Q: The target is a DUF1488 domain-containing protein from Variovorax, possibly a single domain of it, and the binder is an antibody Fv.

Target: MFSEAIHCRDTETVRFAIYPDGFDGPRIIARISDDALHQIFAAPRDDASLAAACQAHFSRIEAKALERHHAAPQTAVLLDTVDFCTEAVAEMSVA

Starting design: VH: EVQLVQSGAEVKKPGASVKVSCKASGYTFTSHAIHWVRQAPGQGLEWIGGILPSTGDAYYRRKFQGRVTMTADTSTSTVYMELSSLRSEDTAVYYCARVGPSRLLFYGPFDYWGQGTLVTVSS VL: DVQVTQSPSSLSASVGDRVTITCRSSQSLVDNDGDNDLSWYLHKPGKAPQLLIYDASNRASGVPDRFSGSGSGTDFTLTISSLQPEDFATYYCLQEYINPRTFGQGTKVEIK

Modelled complex:
């Protein structure tokens, strides 16, 4: 699947697409927070670094987005640090 | 200034192949998809497919699957479309078009277009 | 496949006229972000197509403000508020909601 990550300053997220039924099927737009990319995937906070981190880690990010979509198809997919808690210590509890 | 410059007109016989080039300039080549659209004489616009130059991933409309190949050469900022097993109904003007800055890299409006390449398939 | 149908197929109008072209989709083009995945293009013989409107209602850079887009879901409209001599062209809508991308059949606008 294509990695289509674009940083959106307005929402402080990186926007991407998932294709639950393959590329000929419906396109679902999903997001991952800047905070998740920074804290979980070690991205610097500039636009290009955030988009590049989403692309570099896309297999994990896509898999989580698909999991969220399948569990709740009518709910917008916004990934945040909590979506990766089982794989990383919740070090951002100070925030 | 963004420009897409295509190769010149081609005359081909049925069963042959054609390879059309689209050279991009004025922007970061790997940051925008390039799609191909054609117009046969007296007809409307028809989408063929597109390519994301950063990865080389391409997607083709089903009717062209197996006859079309799109490639990108990042060193020359050039996309190629090759159409094989040509038929008279493949006679058309072929356009490359860039996906503009949009919500997604591969999908979005076509903000800049090449000048078009006439491909004539004479029977 | 999603079908998009334009109306009318052709029209004749005078300079200064208000021109309205419609595009109707066989299914809703609203994505899960709430955006309508429809764009409008102008095409003159011997020239490349030119983007006019994206996301149903957003005017592309450099496009005169006499061009506007409206509509949502399945019904979309391109309006030219005061037709100019350079607006003689064929106009196309394009849906980009789901593959394959499909153009409307075109609307030819002829200037008298």
């Amino acid at each position: 699947m294509f990695s289509e990550a674009i940083h959106c300053r307005d929402t402080e997220t990186v926007r991407f697409a998932i294709y639950p039924d393959g590329f000929d099927g419906p396109r679902i737009i999903a997001r991952i927070s800047d905070d998740a990319l920074h804290q979980i995937f070690a991205a610097p906070r500039d636009d290009a670094s955030l988009a590049a981190a989403c692309q570099a880690h896309f297999s994990r990010i896509e898999a989580k987005a698909l999991e969220r979509h399948h569990a709740a198809p009518q709910t917008a997919v916004l990934l945040d640090t909590v979506d990766f808690c089982t794989e990383a210590v919740a070090e951002m509890s100070v925030a | 200034e963004v420009q897409l410059v295509q190769s010149g007109a081609e005359v081909k016989k049925p069963g042959a192949s054609v390879k059309v080039s689209c050279k991009a300039s004025g922007y970061t080549f790997t940051s925008h998809a390039i799609h191909w659209v054609r117009q046969a004489p007296g007809q409307g616009l028809e989408w063929i497919g597109g390519i994301l130059p950063s990865t080389g991933d391409a997607y083709y409309r089903r009717k062209f699957q197996g006859r079309v190949t799109m490639t990108a050469d990042t060193s020359t900022s050039t996309v190629y479309m090759e159409l094989s097993s040509l038929r008279s109904e493949d006679t058309a003007v072929y356009y490359c078009a860039r996906v503009g800055p949009s919500r997604l890299l591969f999908y979005g409006p076509f903000d800049y277009w090449g000048q078009g390449t006439l491909v004539t398939v004479s029977s | 496949d999603v079908q998009v149908t334009q109306s009318p197929s052709s029209l004749s109008a005078s300079v200064g006229d208000r021109v309205t072209i419609t595009c109707r989709s066989s299914q809703s083009l609203v994505d899960n972000d709430g955006d309508n995945d429809l764009s409008w293009y102008l095409h003159k013989p011997g020239k490349a197509p030119q983007l006019l409107i994206y996301d149903a209602s957003n005017r592309a850079s450099g496009v005169p403000d006499r061009f506007s887009g409206s509509g949502s879901g399945t019904d979309f409209t391109l309006t030219i508020s005061s037709l100019q001599p350079e607006d003689f062209a064929t106009y196309y809508c394009l849906q980009e909601y789901i593959n394959p991308r499909t153009f409307g059949q075109g609307t030819k606008v002829e200037i008298k």

Where does the antibody sit?

A: On strands and loops around target F2, E4, R15 and F23 to I29. All structures and binding outcomes here are computed predictions, and none is a laboratory measurement. Antibody residues carry VH or VL, target residues carry no prefix, and numbering is sequential along each chain.

Q: What do VH S102T + VL Y97K do in the first round?

A: Their predicted effect is negative. VH T102 gains a backbone hydrogen bond to R15, but VL K97 loses the tyrosine's backbone bond to R27, and VH Y59 loses its bond to D24. Lysine may sit poorly beside arginine, though neither mutation is isolated.

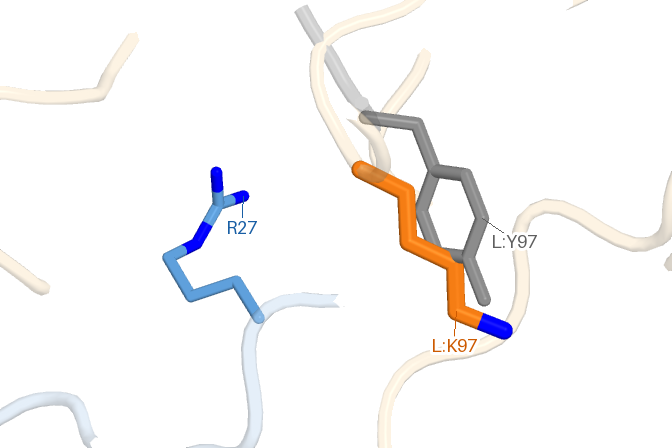
VL Y97K beside target R27, with the old side chain gray, the new one orange and the target blue. Throughout, dashed lines are the polar contacts of just the one model drawn; some don't hold up in repeat predictions, and the text doesn't count them.

Q: What about VL N32V?

A: The predicted effect is strongly negative. In CDR-L1, the asparagine rests against I28 and I29 and hydrogen-bonds to the I29 backbone. Valine's side chain cannot make that bond, and the antibody has no reliable placement.

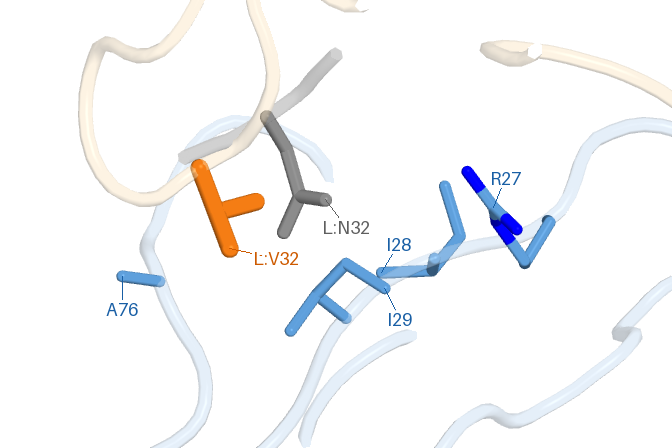
VL N32V with target R27, I28 and I29.

Q: And VL N32D?

A: This too has a large negative predicted effect, with no dependable model of the complex. Aspartate keeps asparagine's shape but adds charge and lacks its hydrogen-bond donor. Without contacts to compare, the cause stays open.

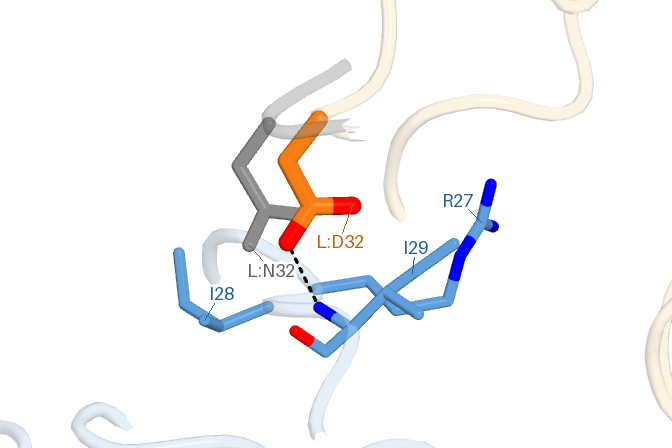
VL N32D near target R27, I28 and I29.

Q: How does VH R103D fare?

A: The prediction is strongly negative. This CDR-H3 arginine lies against R15 despite their like charges, whereas aspartate only grazes I6. The antibody shifts, and VH L104 loses E4 and A17. The long side chain may help seat the loop, outweighing any repulsion.

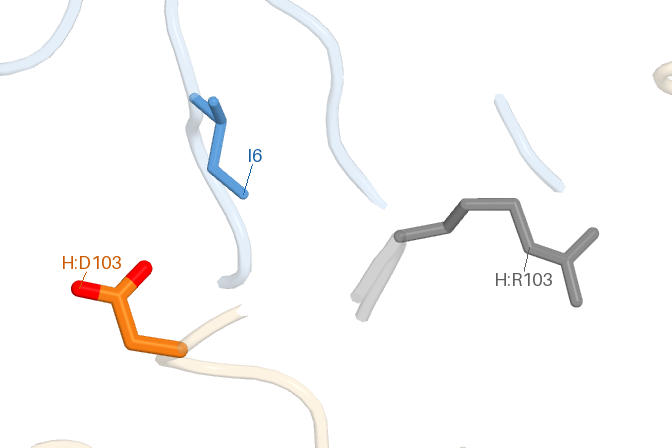
VH R103D near target I6, with the old binder superimposed on the new pose.

Q: What happens with VH F106Q?

A: It has a negative predicted effect. Phenylalanine contacts F2, E4 and F23 and makes a backbone hydrogen bond to E4. Glutamine retains only F23, suggesting that a ring better suits this partly aromatic patch.

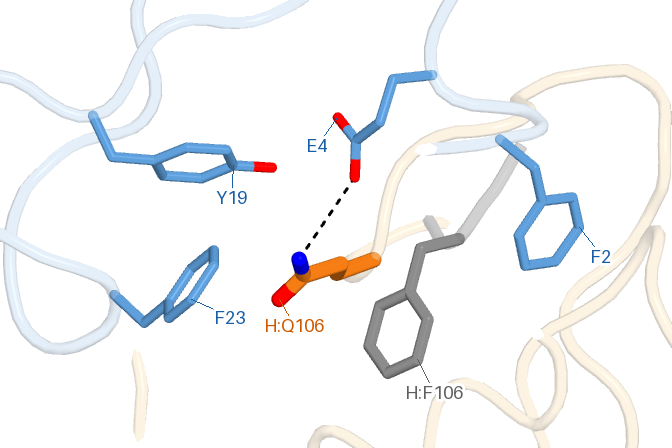
VH F106Q among target F2, E4, Y19 and F23.

Q: What does VL N32L give?

A: A large negative predicted effect, so the starting design remains the best design so far. No trustworthy arrangement emerges. Like valine, leucine has no polar group to offer the I29 backbone, which may be the problem.

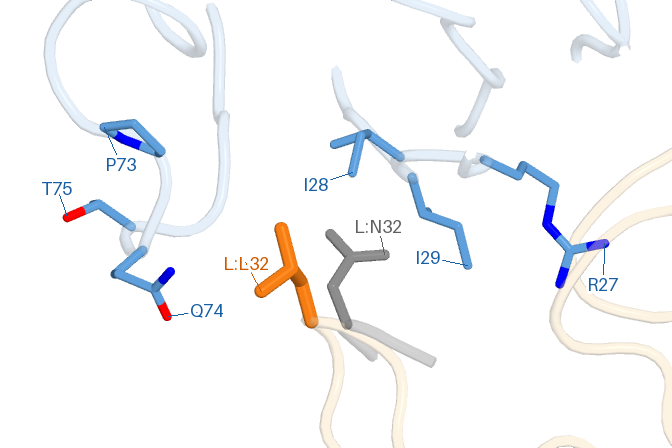
VL N32L with target R27 to I29 and P73 to T75.

Q: And VH L105P?

A: The predicted effect is positive, and the mutation is carried forward. Leucine touches E4 and I6, while proline keeps E4, and neighbouring VH L104 trades R27 for R15. Proline restricts the backbone and may steady CDR-H3 in a suitable shape, though the contacts alone don't explain the gain.

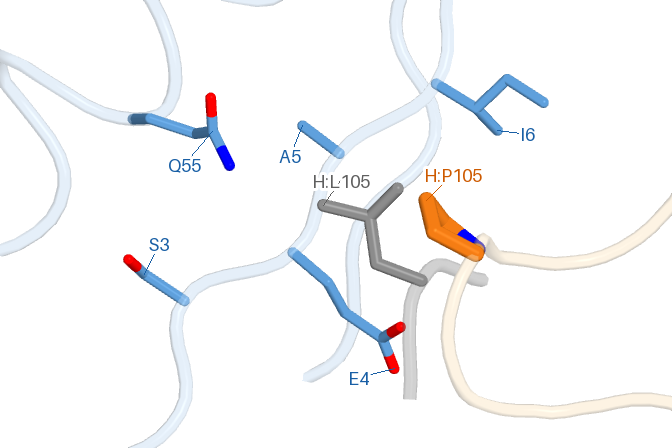
VH L105P beside target S3 to I6 and Q55.

Q: On that design, what do VH D57Y + VH R103Q do?

A: Together their predicted effect is negative. VH Y57 contacts F23 where aspartate contacted F2. VH Q103 loses the arginine's backbone hydrogen bond to R15 and only skims the target. Either change could be responsible.

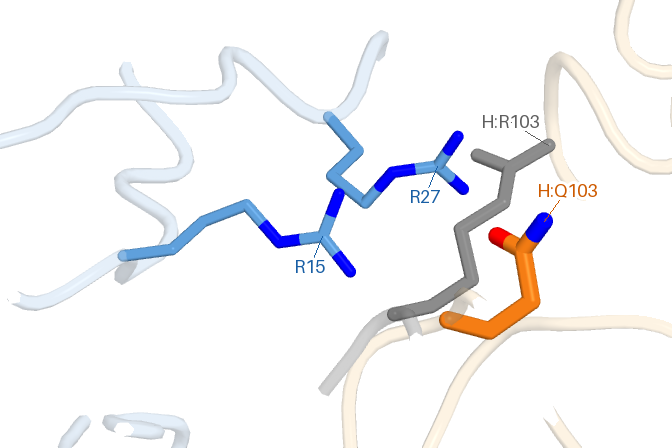
VH R103Q with target R15 and R27.

Q: How about VH Y107H?

A: This round's predicted effect is positive, so it joins VH L105P in the best design so far. Tyrosine lies against R27 and I29. Histidine hydrogen-bonds to E4 and R27, adds a backbone bond to E4 and touches F23. Its smaller polar ring seems to fit between those opposite charges. Elsewhere, VH L52 reaches E4 and VH S54 bonds to Q55.

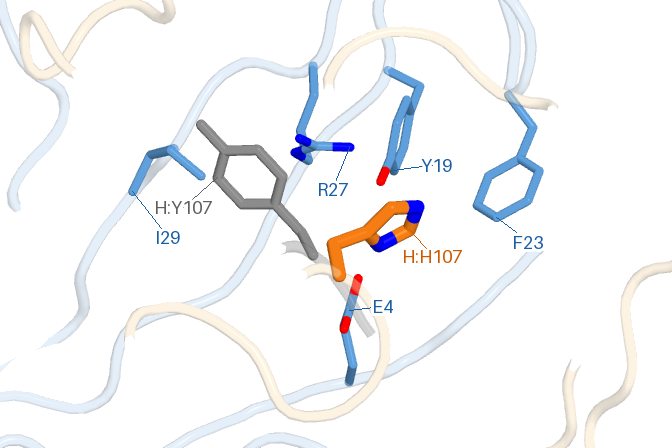
VH Y107H among target E4, Y19, F23, R27 and I29.

Q: What follows from VH H107F?

A: The predicted effect is about neutral, and histidine stays. Phenylalanine keeps the backbone bond to E4 and the contact with R27, but the side-chain hydrogen bonds go, as does the salt bridge from VL D37 to R27. New packing, including VH F106 against F23, may compensate. Histidine's polar bonds therefore seem dispensable.

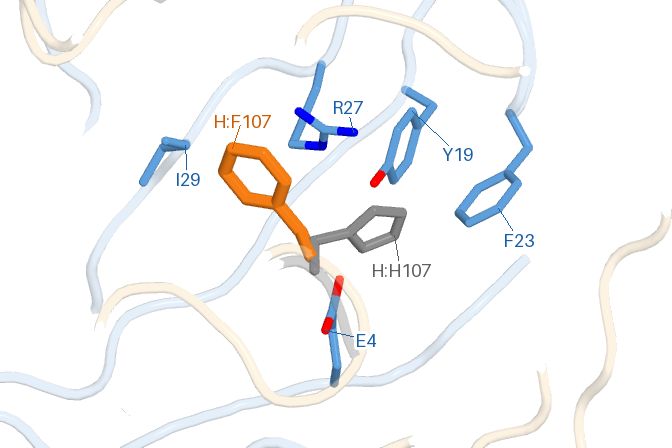
VH H107F with target E4, Y19, F23, R27 and I29.

Q: And VH L104K + VL D37Y?

A: The pair's predicted effect is strongly negative. VH L104 nestles among E4, R15, F16 and I29, while lysine merely brushes R27. VL Y37 replaces the salt bridge to R27 with a hydrogen bond and packing, and the antibody shifts. Putting a charge in the leucine's place is plausibly costly, but the mutations' shares cannot be separated.

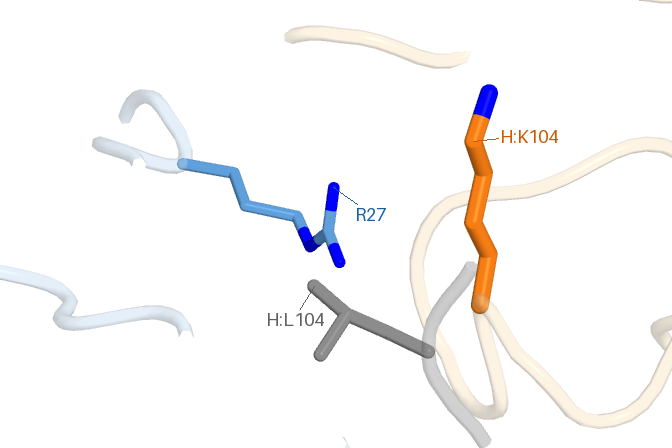
VH L104K near target R27, with the old binder overlaid on the new pose.

Q: What does VH F106S do?

A: It has a large negative predicted effect. Serine keeps the F2 contact and the backbone bond to E4, and even adds a hydrogen bond to E4, so its own contacts don't explain this. VH H107 loses its backbone bond to E4, however, and VH S54 loses Q55. Taken with the glutamine result, this suggests that aromatic bulk supports the loop.

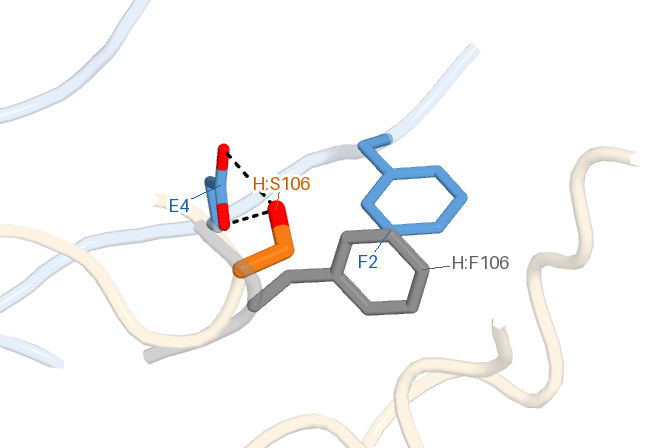
VH F106S beside target F2 and E4.

Q: How does VH L52S compare?

A: Its predicted effect is negative. This CDR-H2 leucine spans F2 and E4, while serine reaches only F2. The bonds from VH S54 to Q55 and from the VH H107 backbone to E4 also disappear. Serine is probably too small to fill the space.

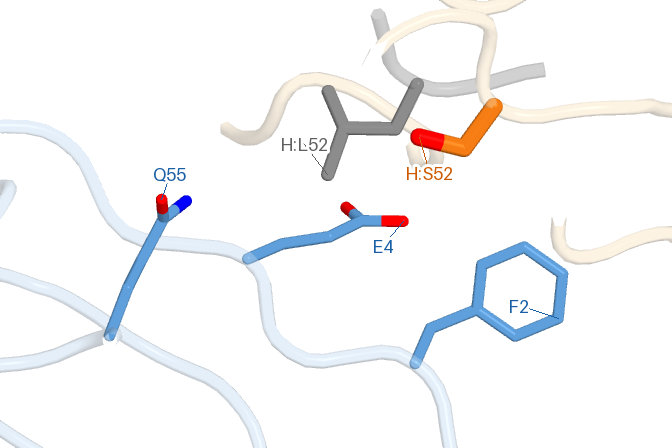
VH L52S with target F2, E4 and Q55.

Q: What about VH R103T + VH L104Y?

A: The predicted effect is heavily negative, and the antibody cannot be placed with confidence. Beforehand, VH R103 makes a backbone bond to R15 and VH L104 fits against E4, R15, F16 and I29. Branched threonine or bulky tyrosine might disturb that fit.

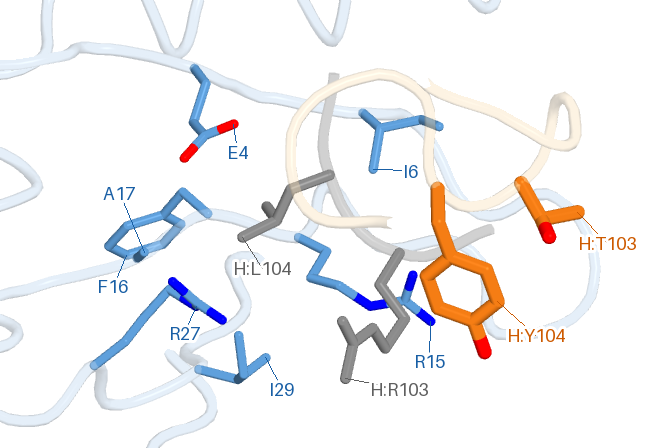
VH R103T + VH L104Y laid onto the earlier design's pose, near target E4, R15, F16 and I29.

Q: What comes of VH D57N + VL N32D?

A: A positive predicted effect, and both enter the best design so far. VH N57 keeps F2 and adds a hydrogen bond to the S3 backbone. VL D32 retains the asparagine's modelled contacts with I28 and I29, backbone bond included, while VH R103 gains I29.

VL N32D alone is strongly negative in the starting design, so its effect appears to depend on context. VH D57N or the mutations already kept may accommodate it, but neither member of this pair can be credited alone.

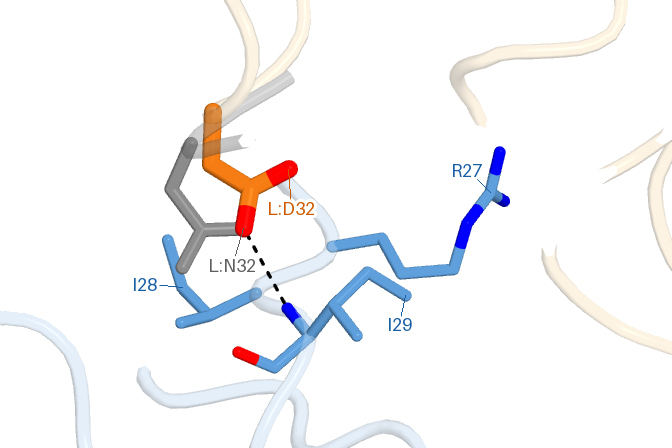
VL N32D beside target R27, I28 and I29.

Q: And VH N57H?

A: The predicted effect is strongly negative. Histidine still touches F2, but bonds to the backbone of M1 instead of S3. VH R103 loses I29 and sits near the like charge of R15, and VL Y97 stops packing against R27. A new salt bridge from VH R62 to D24 apparently cannot make up for this.

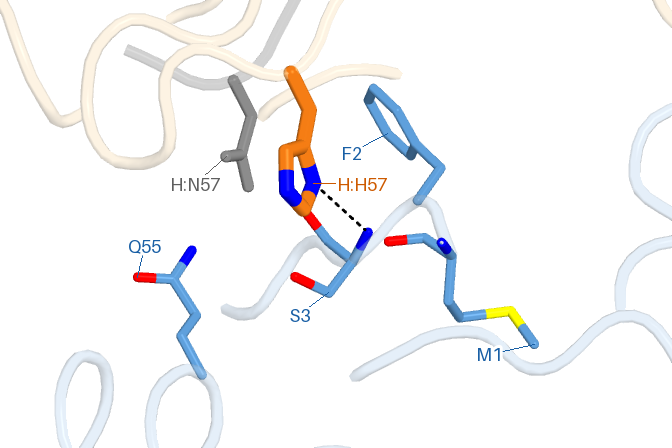
VH N57H with target M1, F2, S3 and Q55.

Q: Which design is best overall?

A: The one carrying VH D57N + VH L105P + VH Y107H + VL N32D. Relative to the start, the predicted effect is strongly positive, and the interface is modelled with confidence.

Final design: VH: EVQLVQSGAEVKKPGASVKVSCKASGYTFTSHAIHWVRQAPGQGLEWIGGILPSTGNAYYRRKFQGRVTMTADTSTSTVYMELSSLRSEDTAVYYCARVGPSRLPFHGPFDYWGQGTLVTVSS VL: DVQVTQSPSSLSASVGDRVTITCRSSQSLVDDDGDNDLSWYLHKPGKAPQLLIYDASNRASGVPDRFSGSGSGTDFTLTISSLQPEDFATYYCLQEYINPRTFGQGTKVEIK

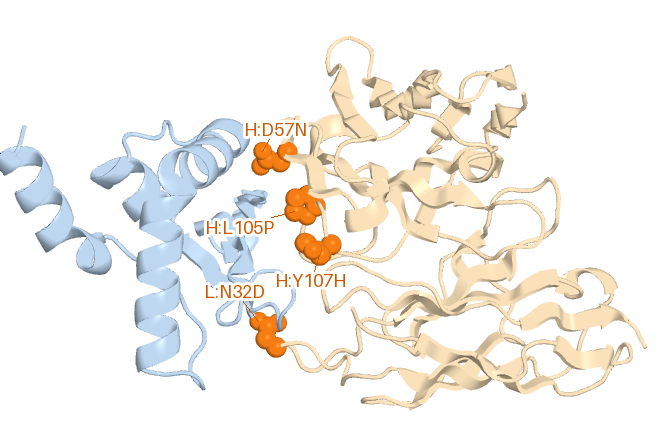
The whole final complex, with the target pale blue, the binder pale orange and side chains that differ from the start as orange spheres.

Q: What does this target want from a binder?

A: The predictions favor a CDR-H3 fitted around E4 and R27: arginine at VH 103, leucine at VH 104, proline at VH 105, phenylalanine at VH 106, and histidine or phenylalanine at VH 107. Near F2 to E4, they favor hydrophobic bulk at VH 52 and a compact amide at VH 57. The case for VH L104 rests on paired mutations.

In the modelled light chain, acidic VL D37 and VL E96 hold R27, while VL Y97 to N99 cover the F23 to R27 loop. VL 32 suits a small polar residue facing the I29 backbone: asparagine, or aspartate alongside the other final mutations.

The predictions argue against valine or leucine at VL 32, serine or glutamine at VH 106, serine at VH 52, histidine at VH 57, and aspartate at VH 103, however attractive that looks beside the target's arginines.